The starting design is an antibody Fv set against the helices and loops of a Campylobacter beta-lactamase. No one has measured binding here: every structure and outcome is a computed prediction.

Target: MRAVSRGEWANAVQYFTAACYNYNDNEAGSCKELGVIYEYGKGGAGPQRVKKNDALSKQAYAQCCKKSGGLMRECCKKVGK

Starting design: VH: QVQLVQSGGGLVKPGGSLRLSCAASGFTVSDAYMSWIRQAPGKGLEWVSDISPYSGTTEYADFVKGRLTISRDNVKNSMYLHMNSLRVEDTAVYYCARFRTDSVVWGQGTLVTVSA VL: EIVMTQSPGTLSLSPGETATLSCRASQMVFSLLIAWYQQRRGQAPRLLIYGGSKRATDTPDRFRGSGSGTDFILTISRLEPEDFAVYYCQYDLTSGFTFGQGTKLEIK

Predicted starting complex, target first:
Amino acid sequence: MRAVSRGEWANAVQYFTAACYNYNDNEAGSCKELGVIYEYGKGGAGPQRVKKNDALSKQAYAQCCKKSGGLMRECCKKVGK
Amino acid sequence: QVQLVQSGGGLVKPGGSLRLSCAASGFTVSDAYMSWIRQAPGKGLEWVSDISPYSGTTEYADFVKGRLTISRDNVKNSMYLHMNSLRVEDTAVYYCARFRTDSVVWGQGTLVTVSA
Amino acid sequence: EIVMTQSPGTLSLSPGETATLSCRASQMVFSLLIAWYQQRRGQAPRLLIYGGSKRATDTPDRFRGSGSGTDFILTISRLEPEDFAVYYCQYDLTSGFTFGQGTKLEIK
């Protein structure tokens, strides 16, 4: 999470994507962070910019909902569950 | 050493039932993301179902919902595909697989033939 | 929901040539979740590329994955006889895995 603290949003996205889709655990928090980043966009016009992307945001929130077993309601609501 | 050994296939008439088995060694089945993937003769790979580690959340392809059920047994360290109401189009080699971010372990494949 | 479309359906080449296999997603996808599989006749599939471009264990360096957005490419340089097989792209969906329909790489 050091990348987010330093405003390194593109690096943070790579970290959160790898963590969210890590088949070896049930950690869903990274999926939520990834969903938020793509829902709003981050980093302005800088080299670490991540543009808003509704398609990727919904994919991340869906993974959050699934990986949490339905318990992260904020994620599940984002995808109509 | 990680290994998946399959059994339980065969020939069955339409409407029939089978249970496919996938015995795991070298890892605990409930700690892994496990899937069933099938391949009809001469056709491509088609995802069937998966079961998530720990929670055991299941997902199914649209074409199999209501007829096929994935389960696992932690005592026998095995995964199963319970097949009911089988149709001719279900004829395929069925693979069990353990998916990790950087690797996939496949079972050897089990042929299911649905024929009148 | 997301469809992975591979092209061409069949590619006929000779050993030593370079193969370029395409995979197109029906919408934007996470490139880190693109994987490529090889399937030789009579065998289970084998993971070649994960994370869009990372080679799996024992994948020769002549296999290269690339692409982003909706368009992904597997490039196989200096084709060897054992490379003539079927290749599938895959995307990891929350609702399961989506495979492309495959590209058959056959010897000319």

Residues are numbered sequentially along each chain, not by an antibody scheme. Light-chain CDR-L1 lies against the target's T17, Y21, L34, Y38 and L56. Heavy-chain Y33 and light-chain D92 and F97 gather around the target's loop residue Y23, while other contacts reach its helical Q59, Q63 and K66. Each mutant is compared with the template, the best design so far.

Heavy-chain T101, in CDR-H3, only grazes the target's Y21, N22 and Y23. Is it true that T101->Y would impair recognition?

Result: True, predicted recognition suffers. The mutant has no reliable pose, so its contacts are unknown. A bulky ring may not fit this close to the target's loop.

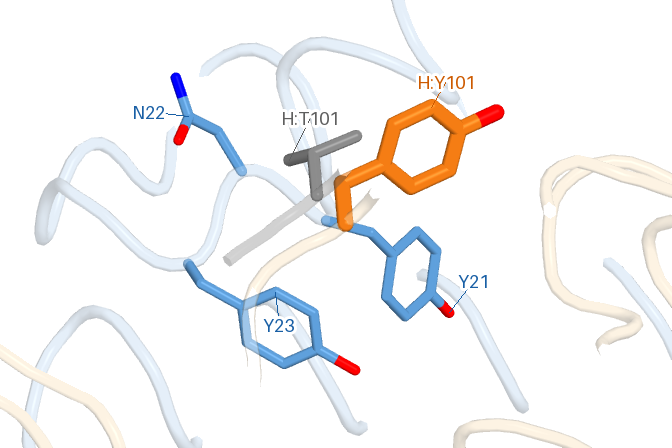
Heavy-chain T101->Y beside the target's Y21, N22 and Y23, with the old side chain gray, the new one orange and target residues blue. The close-ups each come from a single predicted structure, whose polar contacts are dashed; some don't hold up in repeat predictions, and the text doesn't count them.

Light-chain F30, in CDR-L1, nestles among the target's T17, Y21, L34, Y38 and L56. Can F30->S be regarded as beneficial for engaging the target?

Result: No, it is predicted to be detrimental, and no convincing complex forms. A small, polar serine probably leaves bare the largely hydrophobic patch that the ring covers.

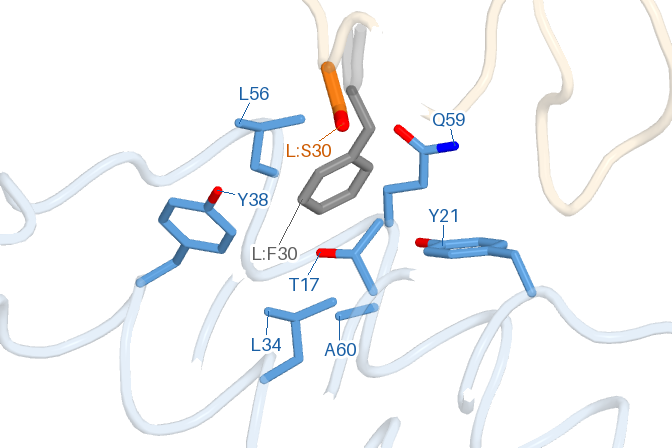
Light-chain F30->S with the target's T17, Y21, L34, Y38 and L56.

Heavy-chain T57, in CDR-H2, brushes the target's K66 and G69, and light-chain Y91, in CDR-L3, hydrogen-bonds to its Q59. Where does a mutant with heavy-chain T57->N and light-chain Y91->T stand?

Result: Behind the template in predicted binding, with an uncertain pose. Threonine may be too short to reach Q59, but either edit could be responsible.

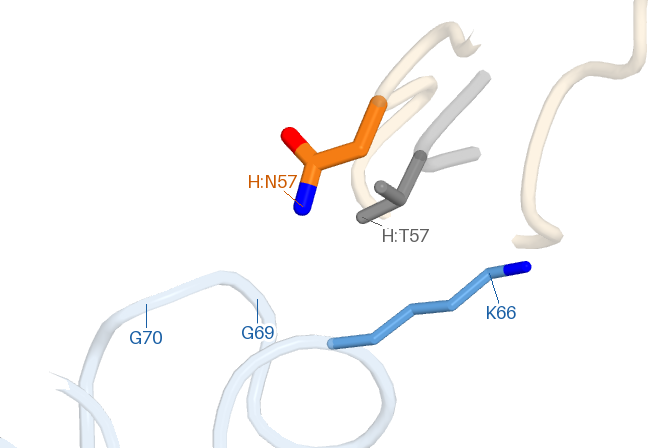
Heavy-chain T57->N near the target's K66, G69 and G70.

Heavy-chain E59, in CDR-H2, rests against the target's K66, and light-chain Y91 bonds to the target's Q59. Would heavy-chain E59->Q with light-chain Y91->W impair recognition?

Result: Yes, the prediction is poorer and yields no dependable pose. One edit removes a negative charge beside a lysine, and the other trades the bonding hydroxyl for a larger ring. Their effects cannot be separated.

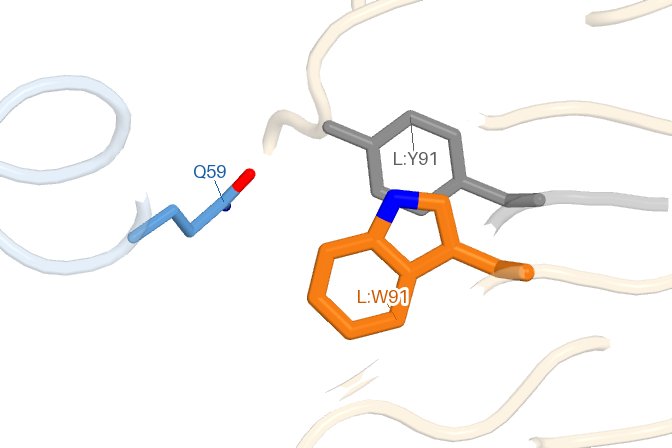
Light-chain Y91->W beside the target's Q59.

Light-chain D92, in CDR-L3, lies against the target's Y23 and hydrogen-bonds to it. Can D92->R be considered beneficial?

Result: Yes, it benefits predicted binding, and this mutant becomes the template. R92 still presses on Y23, and light-chain framework residue I2 gains contact with the target's Q59. Arginine's long chain and flat, charged tip may suit an aromatic neighbor better than a short carboxylate does.

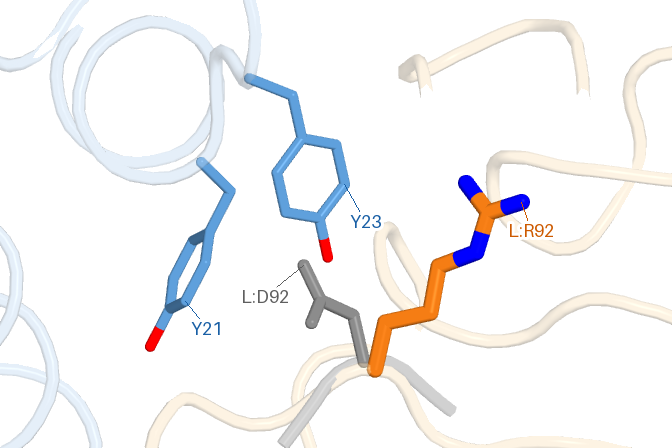
Light-chain D92->R with the target's Y21 and Y23.

In this template, light-chain Y91 both leans on and hydrogen-bonds to the target's Q59. Where does Y91->F stand in binding the target?

Result: The model puts it behind the template. F91 hardly reaches Q59, and light-chain I2 loses its contact there, although heavy-chain Y54 meets the target's N26. Since only a hydroxyl is removed, its hydrogen bond probably helps hold this region in place.

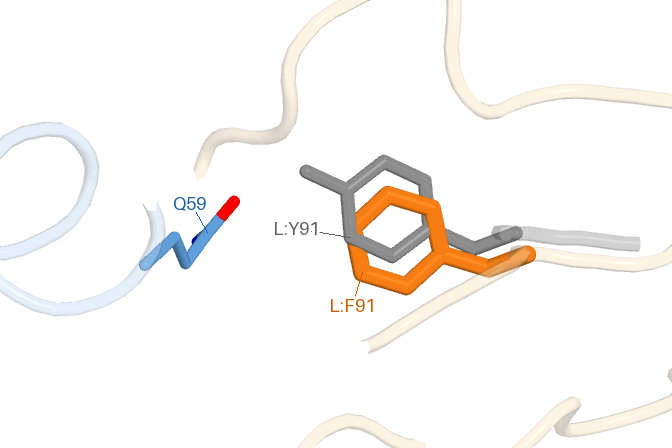
Light-chain Y91->F beside the target's Q59.

Would Y91->R, at the same light-chain position against the target's Q59, impair recognition?

Result: It would, according to the prediction. R91 makes no lasting target contact. Arginine can donate hydrogen bonds, but apparently cannot stand in for a hydroxyl positioned by a rigid ring. That reading also fits the phenylalanine mutant and the paired threonine and tryptophan mutants.

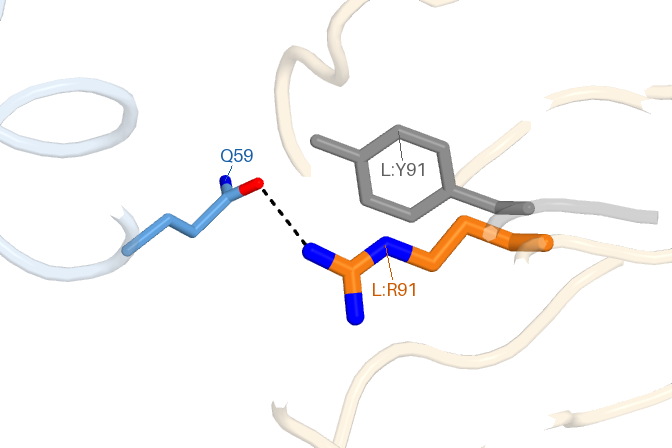
Light-chain Y91->R beside the target's Q59.

Heavy-chain S55, in CDR-H2, only skims the target's N26 and G69. Is S55->R beneficial for engagement?

Result: Yes, the predicted benefit is large, and the edit is carried forward. R55 lies along the target's D25, forming a salt bridge and a hydrogen bond to its backbone. Heavy-chain S52 also bonds to D25, and heavy-chain P53 settles on the target's Y23 and N24. In exchange, heavy-chain Y33 and D50 lose their bonds to the target's K66, and light-chain T94 leaves its A62. The longer side chain seems to seat all of CDR-H2 against the target's loop.

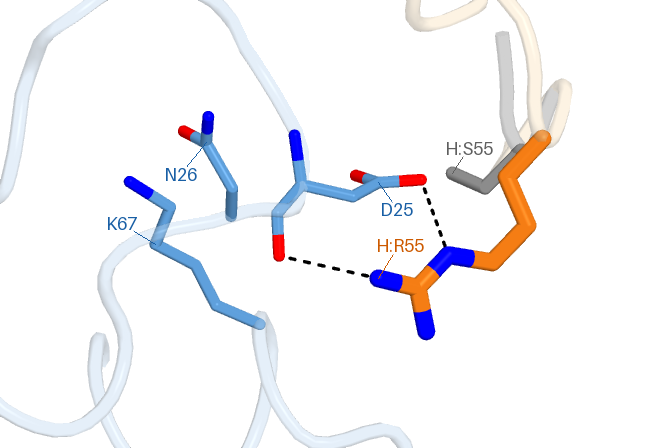
Heavy-chain S55->R with the target's D25, N26 and K67, the old binder laid onto the new pose.

Heavy-chain Y33, in CDR-H1, contacts the target's Y23, and heavy-chain T57 now hydrogen-bonds to its D25. Where does Y33->K with T57->S stand?

Result: About level in predicted binding, so the template stays. K33 still touches Y23 and S57 still bonds to D25, suggesting that lysine's hydrocarbon stem and serine's hydroxyl cover the same jobs. Light-chain F30 gains contact with the target's Q59, while light-chain L93 loses its Y21 contact.

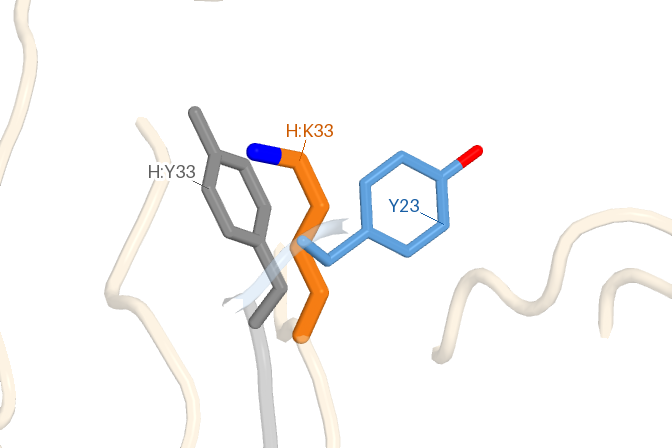
Heavy-chain Y33->K beside the target's Y23.

Heavy-chain P53, in CDR-H2, sits on the target's Y23 and N24. Is it true that P53->Y would impair recognition?

Result: True, modelled recognition declines. Y53 keeps both contacts and bonds to the backbone of the target's Y23 and D25, while heavy-chain Y33 and Y54 gain contacts too. However, heavy-chain R55 and T57 lose their salt bridge and hydrogen bond to D25, and light-chain R92 loses a hydrogen bond to Y23. Replacing compact, rigid proline probably unsettles several neighbors at once.

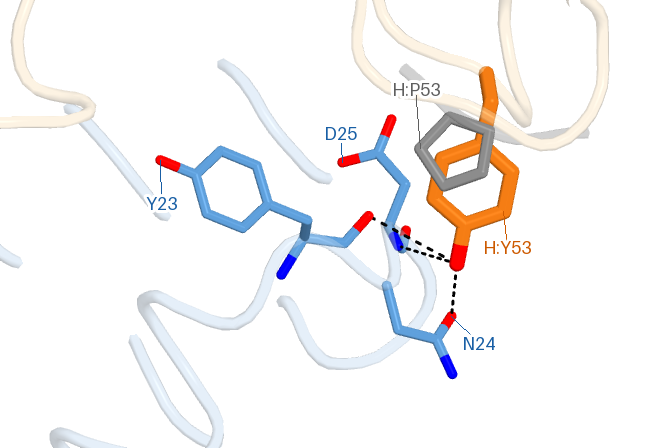
Heavy-chain P53->Y with the target's Y23, N24 and D25.

In light-chain CDR-L3, L93 touches the target's Y21 and Q59, while S95 has no stable target contact. Can L93->F with S95->G be regarded as beneficial?

Result: Yes, the pair improves predicted binding and joins the template. Neither new residue holds a steady contact with the target. Instead, light-chain R92 trades its hydrogen bond to the target's Y23 for one to the Y21 backbone, and light-chain T94 regains contact with the target's A62 and bonds to its Q63 backbone. The loop may be subtly reshaped, but neither edit can be credited alone.

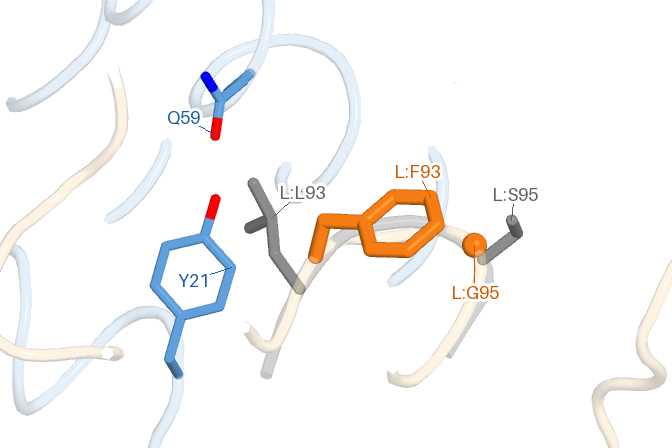
Light-chain L93->F and S95->G with the target's Y21 and Q59.

Heavy-chain R55 lies against the target's D25 and forms a salt bridge with it. Where does R55->I stand?

Result: Roughly level with the template in the prediction, and it is not adopted. I55 keeps the contact with D25 without the salt bridge. Arginine's advantage over serine may therefore owe more to filling this space than to charge.

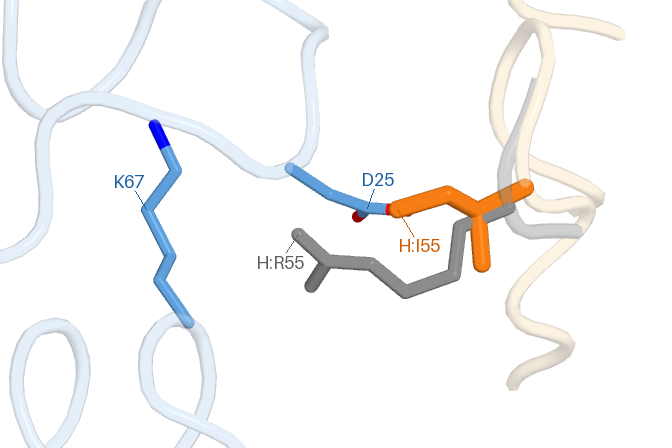
Heavy-chain R55->I with the target's D25 and K67.

Light-chain V29, in CDR-L1, makes only glancing contact with the target's L56 and Q59. Would V29->H impair recognition?

Result: Yes, predicted recognition falls sharply. H29 just brushes L56, and the pose shifts. Heavy-chain S52, P53 and R55 lose contacts with the target's N24 and D25, while heavy-chain R55, R100 and T101 find new ones with its G69, N24 and N22. The contacts at position 29 do not explain the drop, though valine may support the shape of CDR-L1.

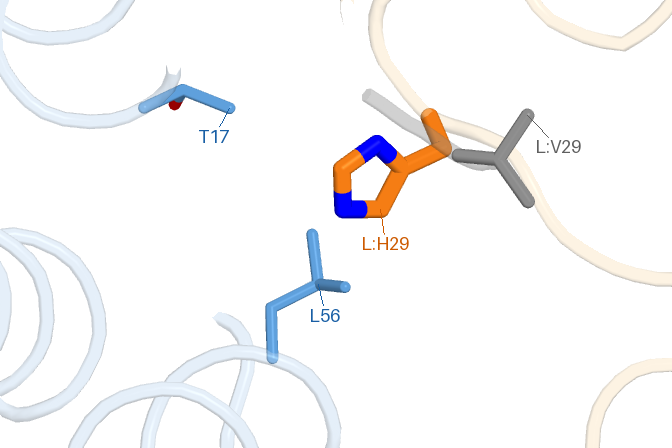
Light-chain V29->H with the target's T17 and L56, the old binder laid onto the new pose.

Light-chain T94, in CDR-L3, touches the target's A62, Q63 and K66 and hydrogen-bonds to the last two. Is T94->A beneficial for engagement?

Result: No, it is predicted to be inconsequential, and the template is kept. A94 retains the A62 contact and the bond from its own backbone to K66. The Q63 bonds disappear, as does heavy-chain E59's salt bridge with K66, so these polar links appear dispensable, perhaps because water can replace them.

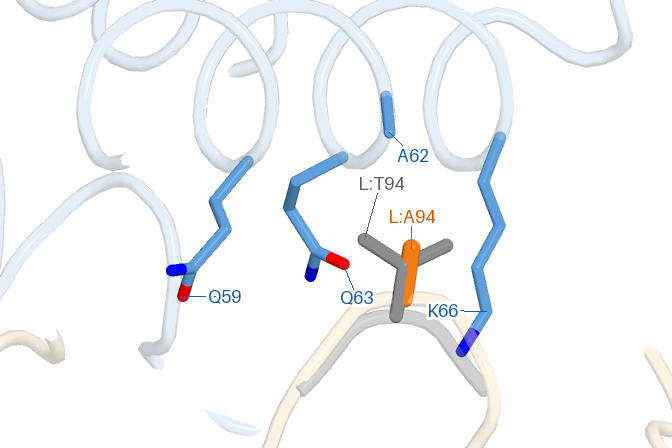
Light-chain T94->A with the target's Q59, A62, Q63 and K66.

Light-chain L33, in CDR-L1, rests on the target's T17 and Y21. Where does L33->D stand in binding the target?

Result: Far behind the template in the model, with no trustworthy pose. Aspartate probably removes hydrophobic contact and puts a charge where it has no partner.

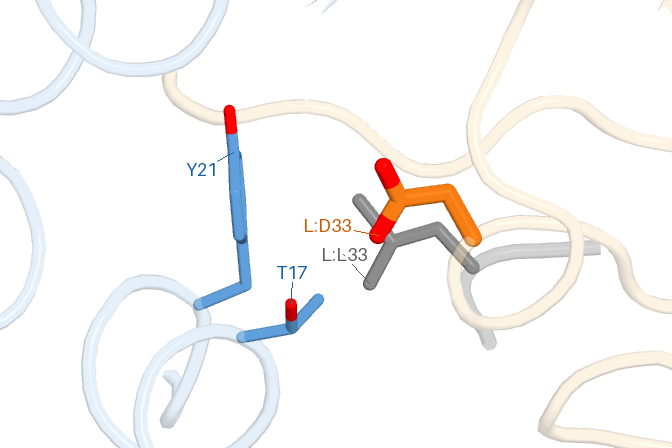
Light-chain L33->D with the target's T17 and Y21, the mutant laid onto the earlier design's pose.

The best design overall carries heavy-chain S55->R and light-chain D92->R, L93->F and S95->G. Its predicted binding is far better than the starting design's, and its interface is modelled with confidence.

Final design: VH: QVQLVQSGGGLVKPGGSLRLSCAASGFTVSDAYMSWIRQAPGKGLEWVSDISPYRGTTEYADFVKGRLTISRDNVKNSMYLHMNSLRVEDTAVYYCARFRTDSVVWGQGTLVTVSA VL: EIVMTQSPGTLSLSPGETATLSCRASQMVFSLLIAWYQQRRGQAPRLLIYGGSKRATDTPDRFRGSGSGTDFILTISRLEPEDFAVYYCQYRFTGGFTFGQGTKLEIK

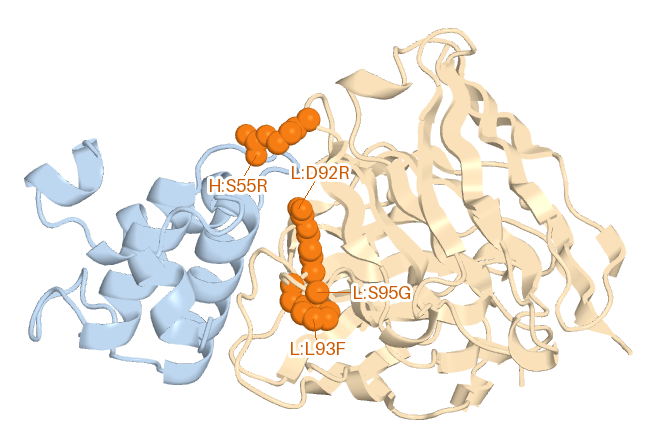
The final complex, with the target pale blue, the binder pale orange and side chains that differ from the start as orange spheres.

What does this target want from a binder? The predictions favor hydrophobic cover for its patch around T17 and Y21, supplied by light-chain F30 and L33, and a tyrosine at light-chain 91 to bond with its Q59. Against the target's Y23, they prefer arginine to aspartate at light-chain 92. Along its N24 and D25, they favor a compact proline at heavy-chain 53 and something larger than serine at heavy-chain 55, either arginine or isoleucine. Light-chain F93 and G95 help as a pair, apparently indirectly.

There is some freedom at light-chain 94, and at heavy-chain 33 and 57 when changed together. The predictions discourage small polar or charged replacements at light-chain 30 and 33, loss of the tyrosine at light-chain 91, and bulky rings at light-chain 29 or heavy-chain 53 and 101, even where the original residue scarcely meets the target.